The target is a bacterial NifQ family protein: MPGPVFSELLRSSRFPDDRRTIAFAGAIARALEAKRVPVVRGLSEERFQRLLRTCFPGVHLQNGTAGVPSGIDEFDDLLALLREHAATRDEANDWLAHCIASAAMGEMHLWQDMGLPGRALLSDLFFNYFPTLAAGNTGDMKWKKYLYRELCERAGIRVCRSPRCDDCPDRARCFGPEEAVADAA

The starting design was a 67-residue minibinder: NLSKEEAEKIVKEMAKNLKELKKNAKTSIELYLVYVGMEKIKQYKEGKISAEEMIEAYKEVMKELSR

Folding the sequences together gives this model.
């Protein structure tokens, strides 16, 4: 069952594309539950406020500003990948890209870290809003594993130490089983 | 306890109903609840939950949709 923050966001929604609105609500609720700052990584406060005004009128939240991260993670590369494959150039699709990239930094299945009810909605989001990227997932891989494979292949084309993924020192990270956190009892 | 045949018949009826509800959803909460139901059917088909658990979750979804 959805938590109270998530439910309140969905009941206040006004955005005509309910699938993206569900994803935005999920990302925000997950960030608030974890007390993460910023609420949506990579968005300026102005852009976050536009998301709220558009999708959740009457909701008052700040995105916030975190200090510079101490290490380099895959966020920027993943955001660039998503933007490259965006079906449209509208701001809502860019909000979605930020939510996906933020959630992919988490430890669980991508749909769980996005606060989604399951893989089906996540797949619908990819096929509708990042169709050229989704079409490449011909093996129906778990979405986070597929995204990291795509990042590994991009790095391999440009700077990879090996012409084959089997020799890559990052292979276990790219192709290992996607570990799921069991649902709470 | 449900037989396998009984469970599969129920799953087909539930999936059909959820597809219609998806087409007719008018709010984000309605669409969300449809996807919750769809996910429970998938978990049953994957062997992760029992038919009885799936049916109970579906009933809760339908109850929430009627609110």
């Amino acid at each position: 069952m959805p938590g109270p923050v998530f439910s309140e966001l969905l009941r206040s929604s006004r955005f005509p594309d309910d699938r993206r609105t569900i994803a935005f609500a999920g990302a925000i609720a997950r960030a608030l539950e974890a007390k993460r700052v910023p609420v949506v990584r990579g968005l300026s406060e102005e852009r976050f406020q536009r998301l709220l005004r558009t999708c959740f009128p009457g909701v008052h939240l700040q995105n916030g500003t975190a200090g510079v991260p101490s290490g380099i993670d895959e966020f920027d590369d993943l955001l660039a990948l998503l933007r490259e494959h965006a079906a449209t150039r509208d701001e809502a699709n860019d909000w979605l890209a930020h939510c996906i990239a933020s959630a992919a930094m988490g430890e669980m299945h991508l749909w769980q870290d996005m606060g989604l009810p399951g893989r089906a909605l996540l797949s619908d989001l990819f096929f509708n809003y990042f169709p050229t990227l989704a079409a490449g997932n011909t093996g129906d891989m778990k979405w986070k594993k597929y995204l990291y494979r795509e990042l590994c292949e991009r790095a391999g084309i440009r700077v990879c130490r090996s012409p084959r993924c089997d020799d890559c020192p990052d292979r276990a990270r790219c192709f290992g089983p996607e570990e799921a956190v069991a649902d709470a009892a | 306890n449900l037989s396998k045949e009984e469970a599969e018949k129920i799953v087909k009826e539930m999936a059909k109903n959820l597809k219609e509800l998806k087409k007719n959803a008018k709010t984000s909460i309605e669409l969300y609840l449809v996807y919750v139901g769809m996910e429970k059917i998938k978990q049953y088909k994957e062997g992760k939950i029992s038919a009885e658990e799936m049916i109970e979750a579906y009933k809760e979804v339908m109850k929430e949709l009627s609110r």

The site joined the target's N-terminal region to a loop and helix running from Pro117 to Asp124. The binder's second helix lay across both, setting its Tyr32 among nonpolar side chains and its Tyr35 beside target Asp124, which also formed a salt bridge with binder Lys22. All complexes here were modeled, so structures and binding outcomes are predictions, not measurements.

Swapped residues always belong to the binder, and the partners they touched belong to the target. The starting design served as the first lead.

## Variant 1: Glu39→Arg/Glu64→Asp

Glu39 rested against target Pro117 and Gly118, and Glu64, in the third helix, against Met1. With both swapped, the design was much less likely to bind, by the model. No reliable placement emerged. Either the charge reversal or the shorter acid may have been responsible.

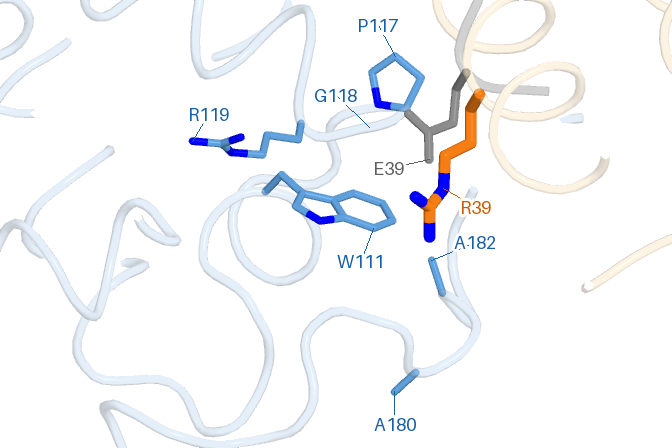
Glu39→Arg, with the old side chain gray, the new one orange, and target residues including Trp111, Pro117 and Arg119 blue. Here and below, any dashes link polar atoms that lie close in one sampled model; the discussion ignores those that don't recur across predictions.

## Variant 2: Ile29→Met/Tyr35→Arg

Ile29 touched target Leu10, while Tyr35 covered Pro117, Ala120 and Leu121 and hydrogen-bonded to Asp124. The model predicted a far weaker binder and could not dock it convincingly. Arginine may be a poor substitute for a ring on that nonpolar surface, though this variant did not separate the swaps.

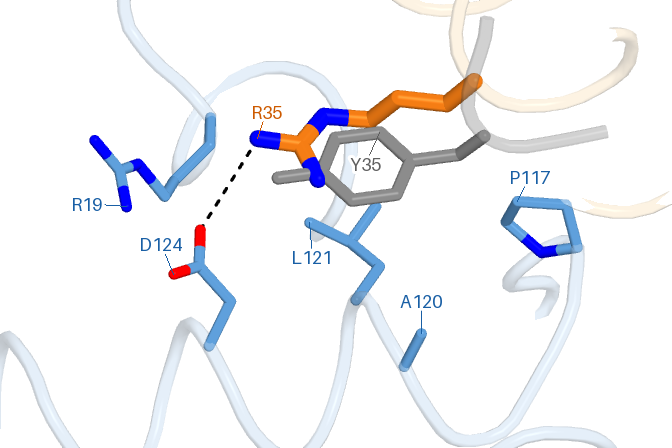
Tyr35→Arg beside target Pro117, Ala120, Leu121 and Asp124.

## Variant 3: Leu33→Phe/Glu46→Asp

Neither of these second-helix residues had a lasting contact with the target. The variant was expected to be a stronger binder and became the current lead. Phe33 lay against target Met1 and Pro2 while Asp46 stayed free, suggesting that the larger ring helped by reaching the N-terminus.

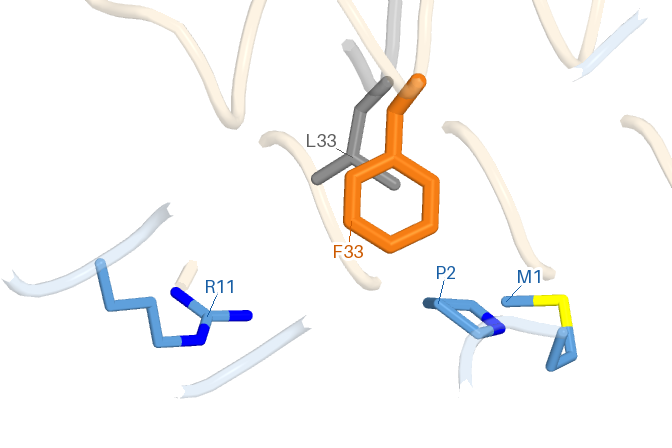
Leu33→Phe with target Met1, Pro2 and Arg11.

## Variant 4: Val36→Met

Val36 only grazed target Pro117. Methionine made binding more likely, by the model, and was carried forward. It settled against target Met1, probably because its long, flexible side chain spanned a gap that valine could not.

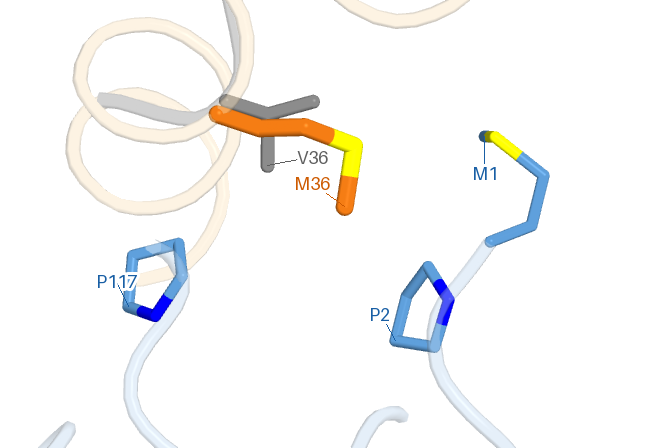
Val36→Met near target Met1, Pro2 and Pro117.

## Variant 5: Met36→Gln/Glu39→His

Met36 touched target Met1, and Glu39 now lay against Trp111, Pro117 and Gly118. This pair of swaps was expected to weaken binding greatly. His39 kept the same neighbors, but Gln36 merely brushed Met1 and Pro117, and binder Leu31 lost target Arg19. Poorer nonpolar packing, the missing negative charge, or both could explain it.

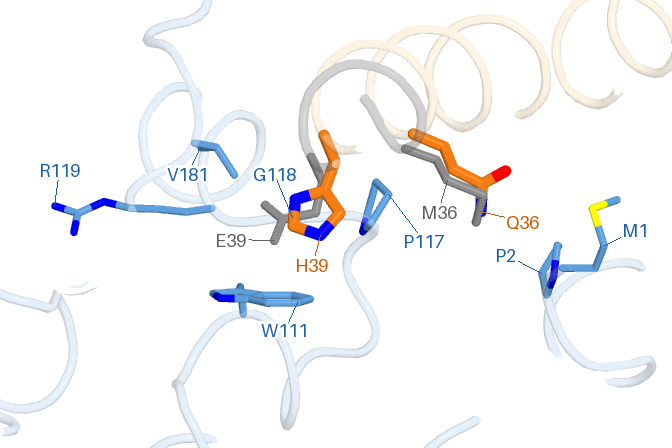
Met36→Gln/Glu39→His with target Met1, Trp111, Pro117 and Gly118.

## Variant 6: Leu31→Met/Glu64→Met

Leu31 sat against target Asp18, Arg19 and Ile22, and Glu64 against Met1. The model rated the variant less likely to bind. Met64 still reached Met1, but Met31 only skimmed Pro16 and Ile22. Binder Ser28 traded its hydrogen bonds to Asp18 for one to Ser13, and binder Lys22 lost its salt bridge, hinting at a less settled fit.

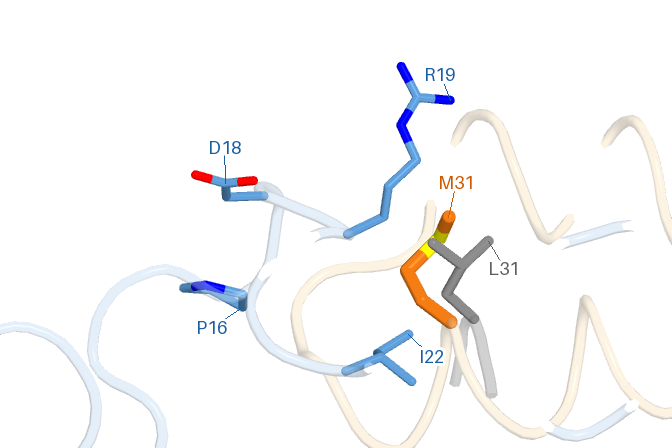
Leu31→Met among target Pro16, Asp18, Arg19 and Ile22.

## Variant 7: Thr27→Tyr/Tyr32→Trp

Thr27, in a loop, lightly touched target Asp18, while Tyr32 nestled among Pro2, Phe6, Leu10, Ile22 and Pro117. A much weaker binder was predicted. Tyr27 grazed Arg11, and Trp32 left Ile22 and hydrogen-bonded to the Gly115 backbone. The binder shifted, losing its Asp18 hydrogen bonds and the salt bridge to Asp124, perhaps to accommodate the added bulk.

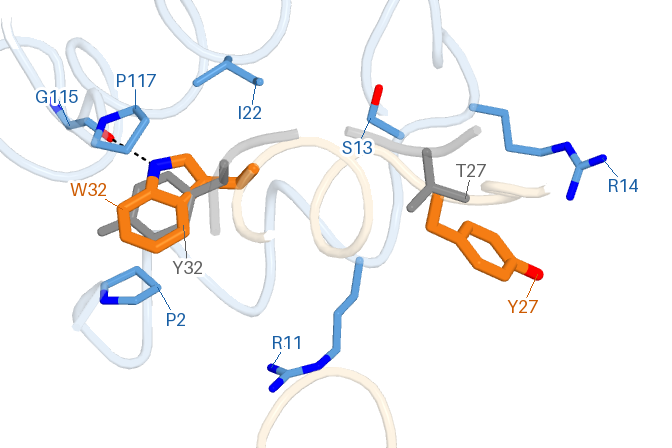
Thr27→Tyr/Tyr32→Trp with target Pro2, Arg11, Ile22, Gly115 and Pro117.

## Variant 8: Ile29→Met/Lys42→Leu

Ile29 leaned on target Leu10, and Lys42 had no regular partner. By the model, the result was more likely to bind, so it became the current lead. Met29 reached both Ser7 and Leu10. Leu42 met target Arg119, which also gained salt bridges to binder Glu39 and Asp46, although binder Ser28 and Leu31 lost some contacts. Removing lysine's positive charge may have let the arginine approach, but neither swap was tested alone.

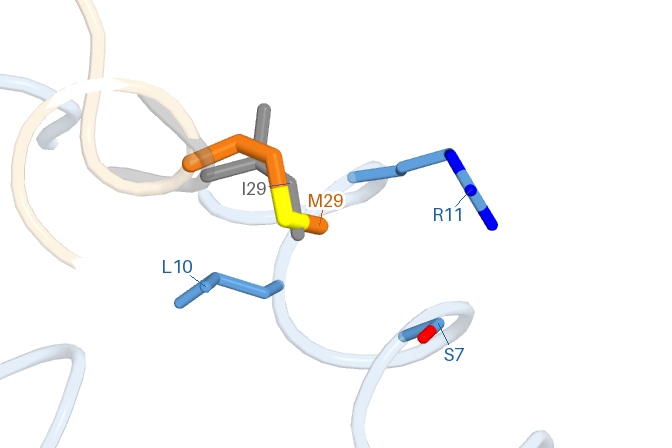
Ile29→Met beside target Ser7, Leu10 and Arg11.

## Variant 9: Ser28→Glu/Tyr35→Arg/Glu39→Tyr

Ser28 shared a backbone hydrogen bond with target Pro16, Tyr35 bonded to Arg19 and Asp124, and Glu39 paired with Arg119. Binding became far less likely in the model, which found no dependable arrangement. Giving up both the ring at 35 and the salt bridge at 39 was a plausible cause.

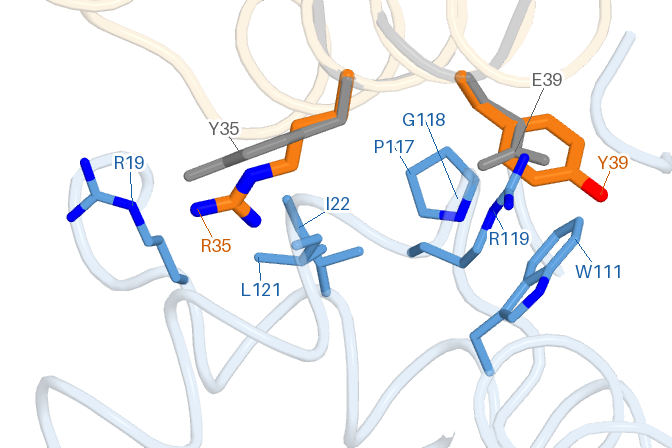
Tyr35→Arg/Glu39→Tyr, laid onto the earlier design's pose, with target Arg19, Trp111, Pro117 and Arg119.

## Variant 10: Met29→Lys

Met29 lay across target Ser7 and Leu10. With lysine there, the design was expected to be a weaker binder. Lys29 made only glancing contact with Leu10, which suggests that this patch preferred a nonpolar side chain to a charged one of similar length.

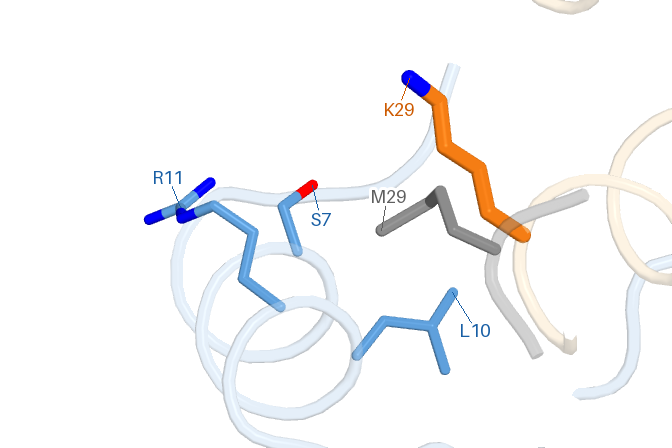
Met29→Lys beside target Ser7, Leu10 and Arg11.

## Variant 11: Ser28→Gly/Leu31→Thr/Tyr35→His

Ser28 bonded to the target's Pro16 backbone, Leu31 brushed Pro16, Arg19 and Ile22, and Tyr35 bridged Arg19 and Asp124. The variant came out much less likely to bind, by the model. In a shifted pose, Gly28 kept the backbone bond and Thr31 met Ile22. His35 still covered Pro117, Ala120 and Leu121 but made neither of tyrosine's hydrogen bonds, a likely part of the cost.

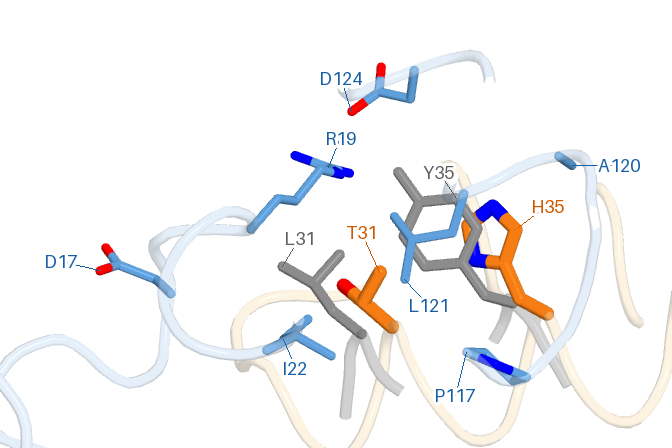
Leu31→Thr/Tyr35→His with target Arg19, Ile22, Pro117 and Asp124.

## Variant 12: Leu31→Lys/Asp46→Leu

Leu31 sat loosely by target Pro16, Arg19 and Ile22, while Asp46 formed a salt bridge with Arg119. Predicted binding was far weaker. Lys31 paired with Asp17, but Leu46 found no partner, and binder Tyr35 lost its hold on Arg19 and Ala120. The new salt bridge apparently could not offset these losses.

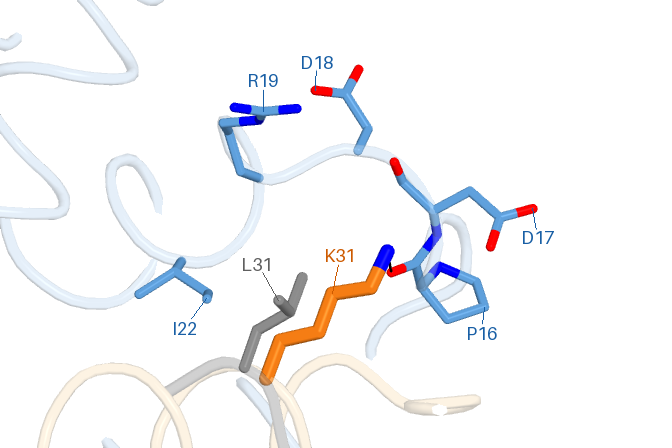
Leu31→Lys near target Asp17, Asp18, Arg19 and Ile22.

## Variant 13: Phe33→Leu/Glu39→Val/Glu64→Asp

Phe33 and Glu64 touched the target's N-terminus, and Glu39 held Arg119 by both backbone and side chain. The model judged binding much less likely and gave no trustworthy complex. Valine cannot make glutamate's polar bonds, and the smaller residues at 33 and 64 may have added to the loss.

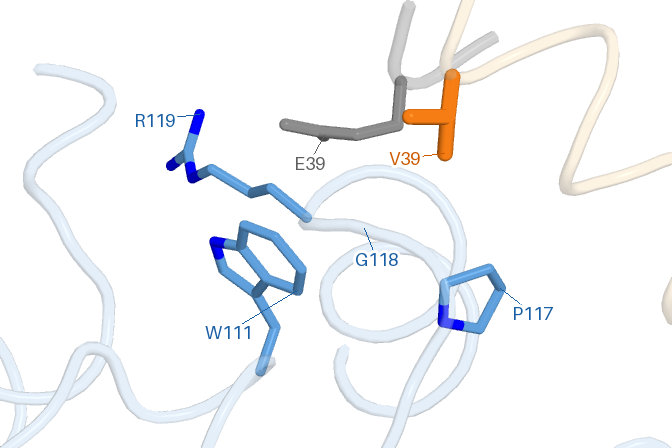
Glu39→Val with target Trp111, Pro117, Gly118 and Arg119.

## Variant 14: Ala25→Glu/Glu64→Val

Ala25, in a loop, just reached target Asp17, and Glu64 rested on Met1. The expectation for this variant was weaker binding. Neither new residue kept a contact, and binder Met36 and Glu60 also lost Met1. A looser grip on the N-terminus may explain it, as may an acid placed near Asp17.

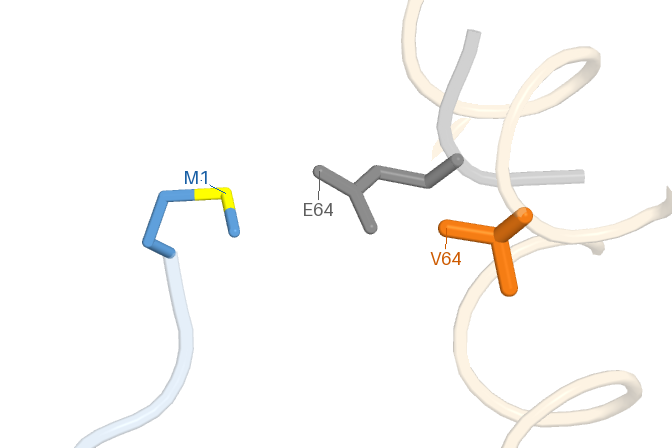
Glu64→Val with target Met1.

## Variant 15: Ser28→Phe/Tyr32→Lys/Asp46→His

Ser28 bonded to target Pro16, Tyr32 filled the patch around Phe6 and Ile22, and Asp46 paired with Arg119. Together the swaps left the design far less likely to bind, by the model. It had no well-defined position, possibly because a charge had entered a nonpolar patch while Arg119 lost an acidic partner.

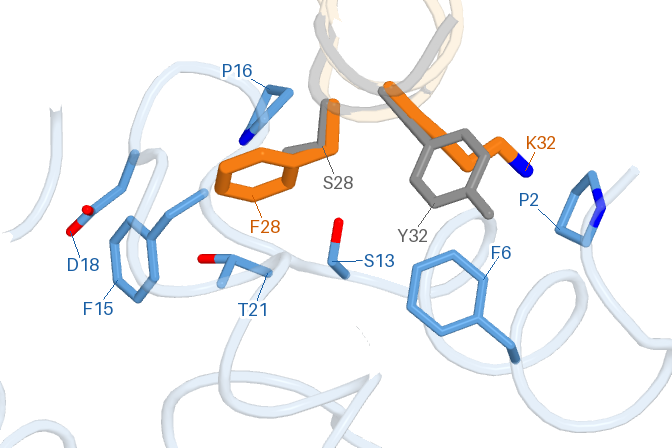
Ser28→Phe/Tyr32→Lys, laid onto the earlier design's pose, with target Pro2, Phe6, Pro16 and Asp18.

## Variant 16: Ser28→Tyr/Tyr35→Val/Glu64→Val

Ser28 adjoined target Pro16, Tyr35 hydrogen-bonded to Arg19 and Asp124, and Glu64 touched Met1. This design was expected to be a much weaker binder. The pose moved, and Tyr28 took over several of Tyr35's partners, namely Arg19, Leu121 and Asp124. Val35 offered only packing, Val64 scarcely reached Met1, and binder Lys22 lost its salt bridge. The new tyrosine seemingly could not stand in for the old one.

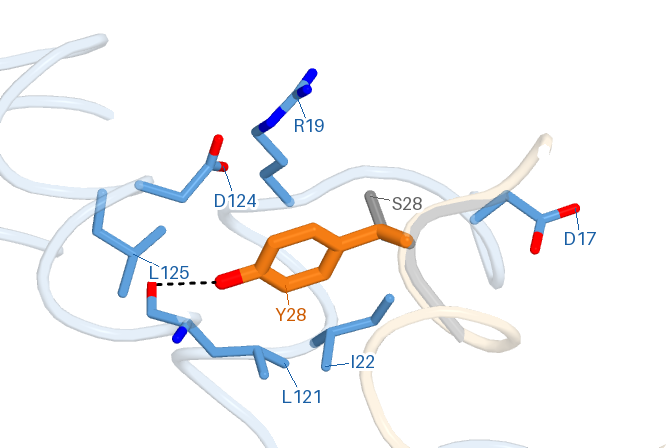
Ser28→Tyr, with the old binder laid onto the new pose, near target Arg19, Ile22, Leu121 and Asp124.

## Variant 17: Val11→Ala/Lys48→Phe/Arg67→Lys

Val11 in the first helix, Lys48 in a loop and Arg67 at the C-terminus all lacked persistent target contacts. The model found the variant more likely to bind, and it became the current lead. Phe48 reached target Ala184, and binder Leu31 again pressed against Arg19 and Ile22, while Ala11 and Lys67 stayed free. The added packing may have helped, though no swap was isolated.

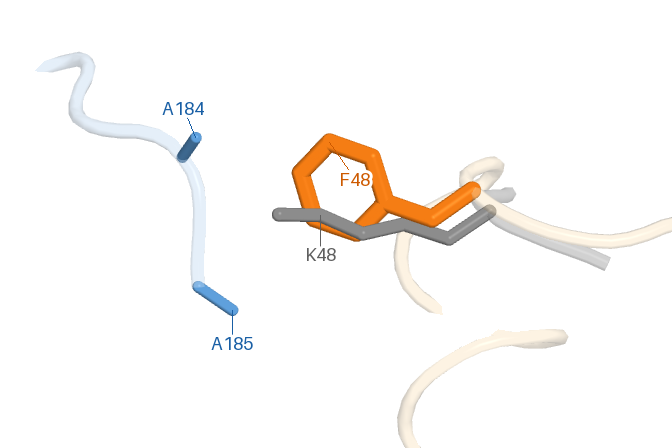
Lys48→Phe beside target Ala184 and Ala185.

## What the target wants

Variant 17 was the best design overall and was expected to be a far stronger binder than the start. It carried Val11→Ala/Ile29→Met/Leu33→Phe/Val36→Met/Lys42→Leu/Glu46→Asp/Lys48→Phe/Arg67→Lys.

Its sequence was: NLSKEEAEKIAKEMAKNLKELKKNAKTSMELYFVYMGMEKILQYKDGFISAEEMIEAYKEVMKELSK

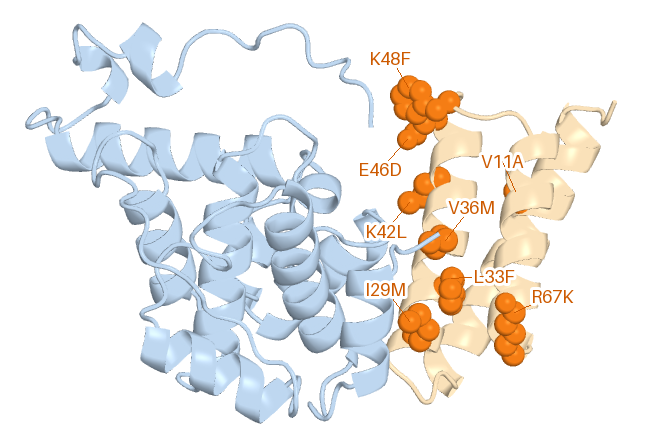
The whole final complex, with the target pale blue, the binder pale orange, and side chains that differ from the start as orange spheres.

The predictions favor a binder helix anchored by Tyr32, in the target's nonpolar patch around Phe6 and Ile22, and by Tyr35, which combines ring packing with hydrogen bonds to target Arg19 and Asp124. Around these they favor sizable nonpolar side chains: Met29 against target Leu10, Leu31 against Ile22, and Phe33 and Met36 against the N-terminus. Single swaps support only the choices at 29 and 36. Target Arg119 appears best served by acids at binder positions 39 and 46 with leucine at 42, and Phe48 may usefully extend the interface.

The predictions argue against lysine at 29 and, on the less direct evidence of combined swaps, against replacing either tyrosine, removing the acids that face Arg119, putting bulk in place of Ser28, or shortening Glu64.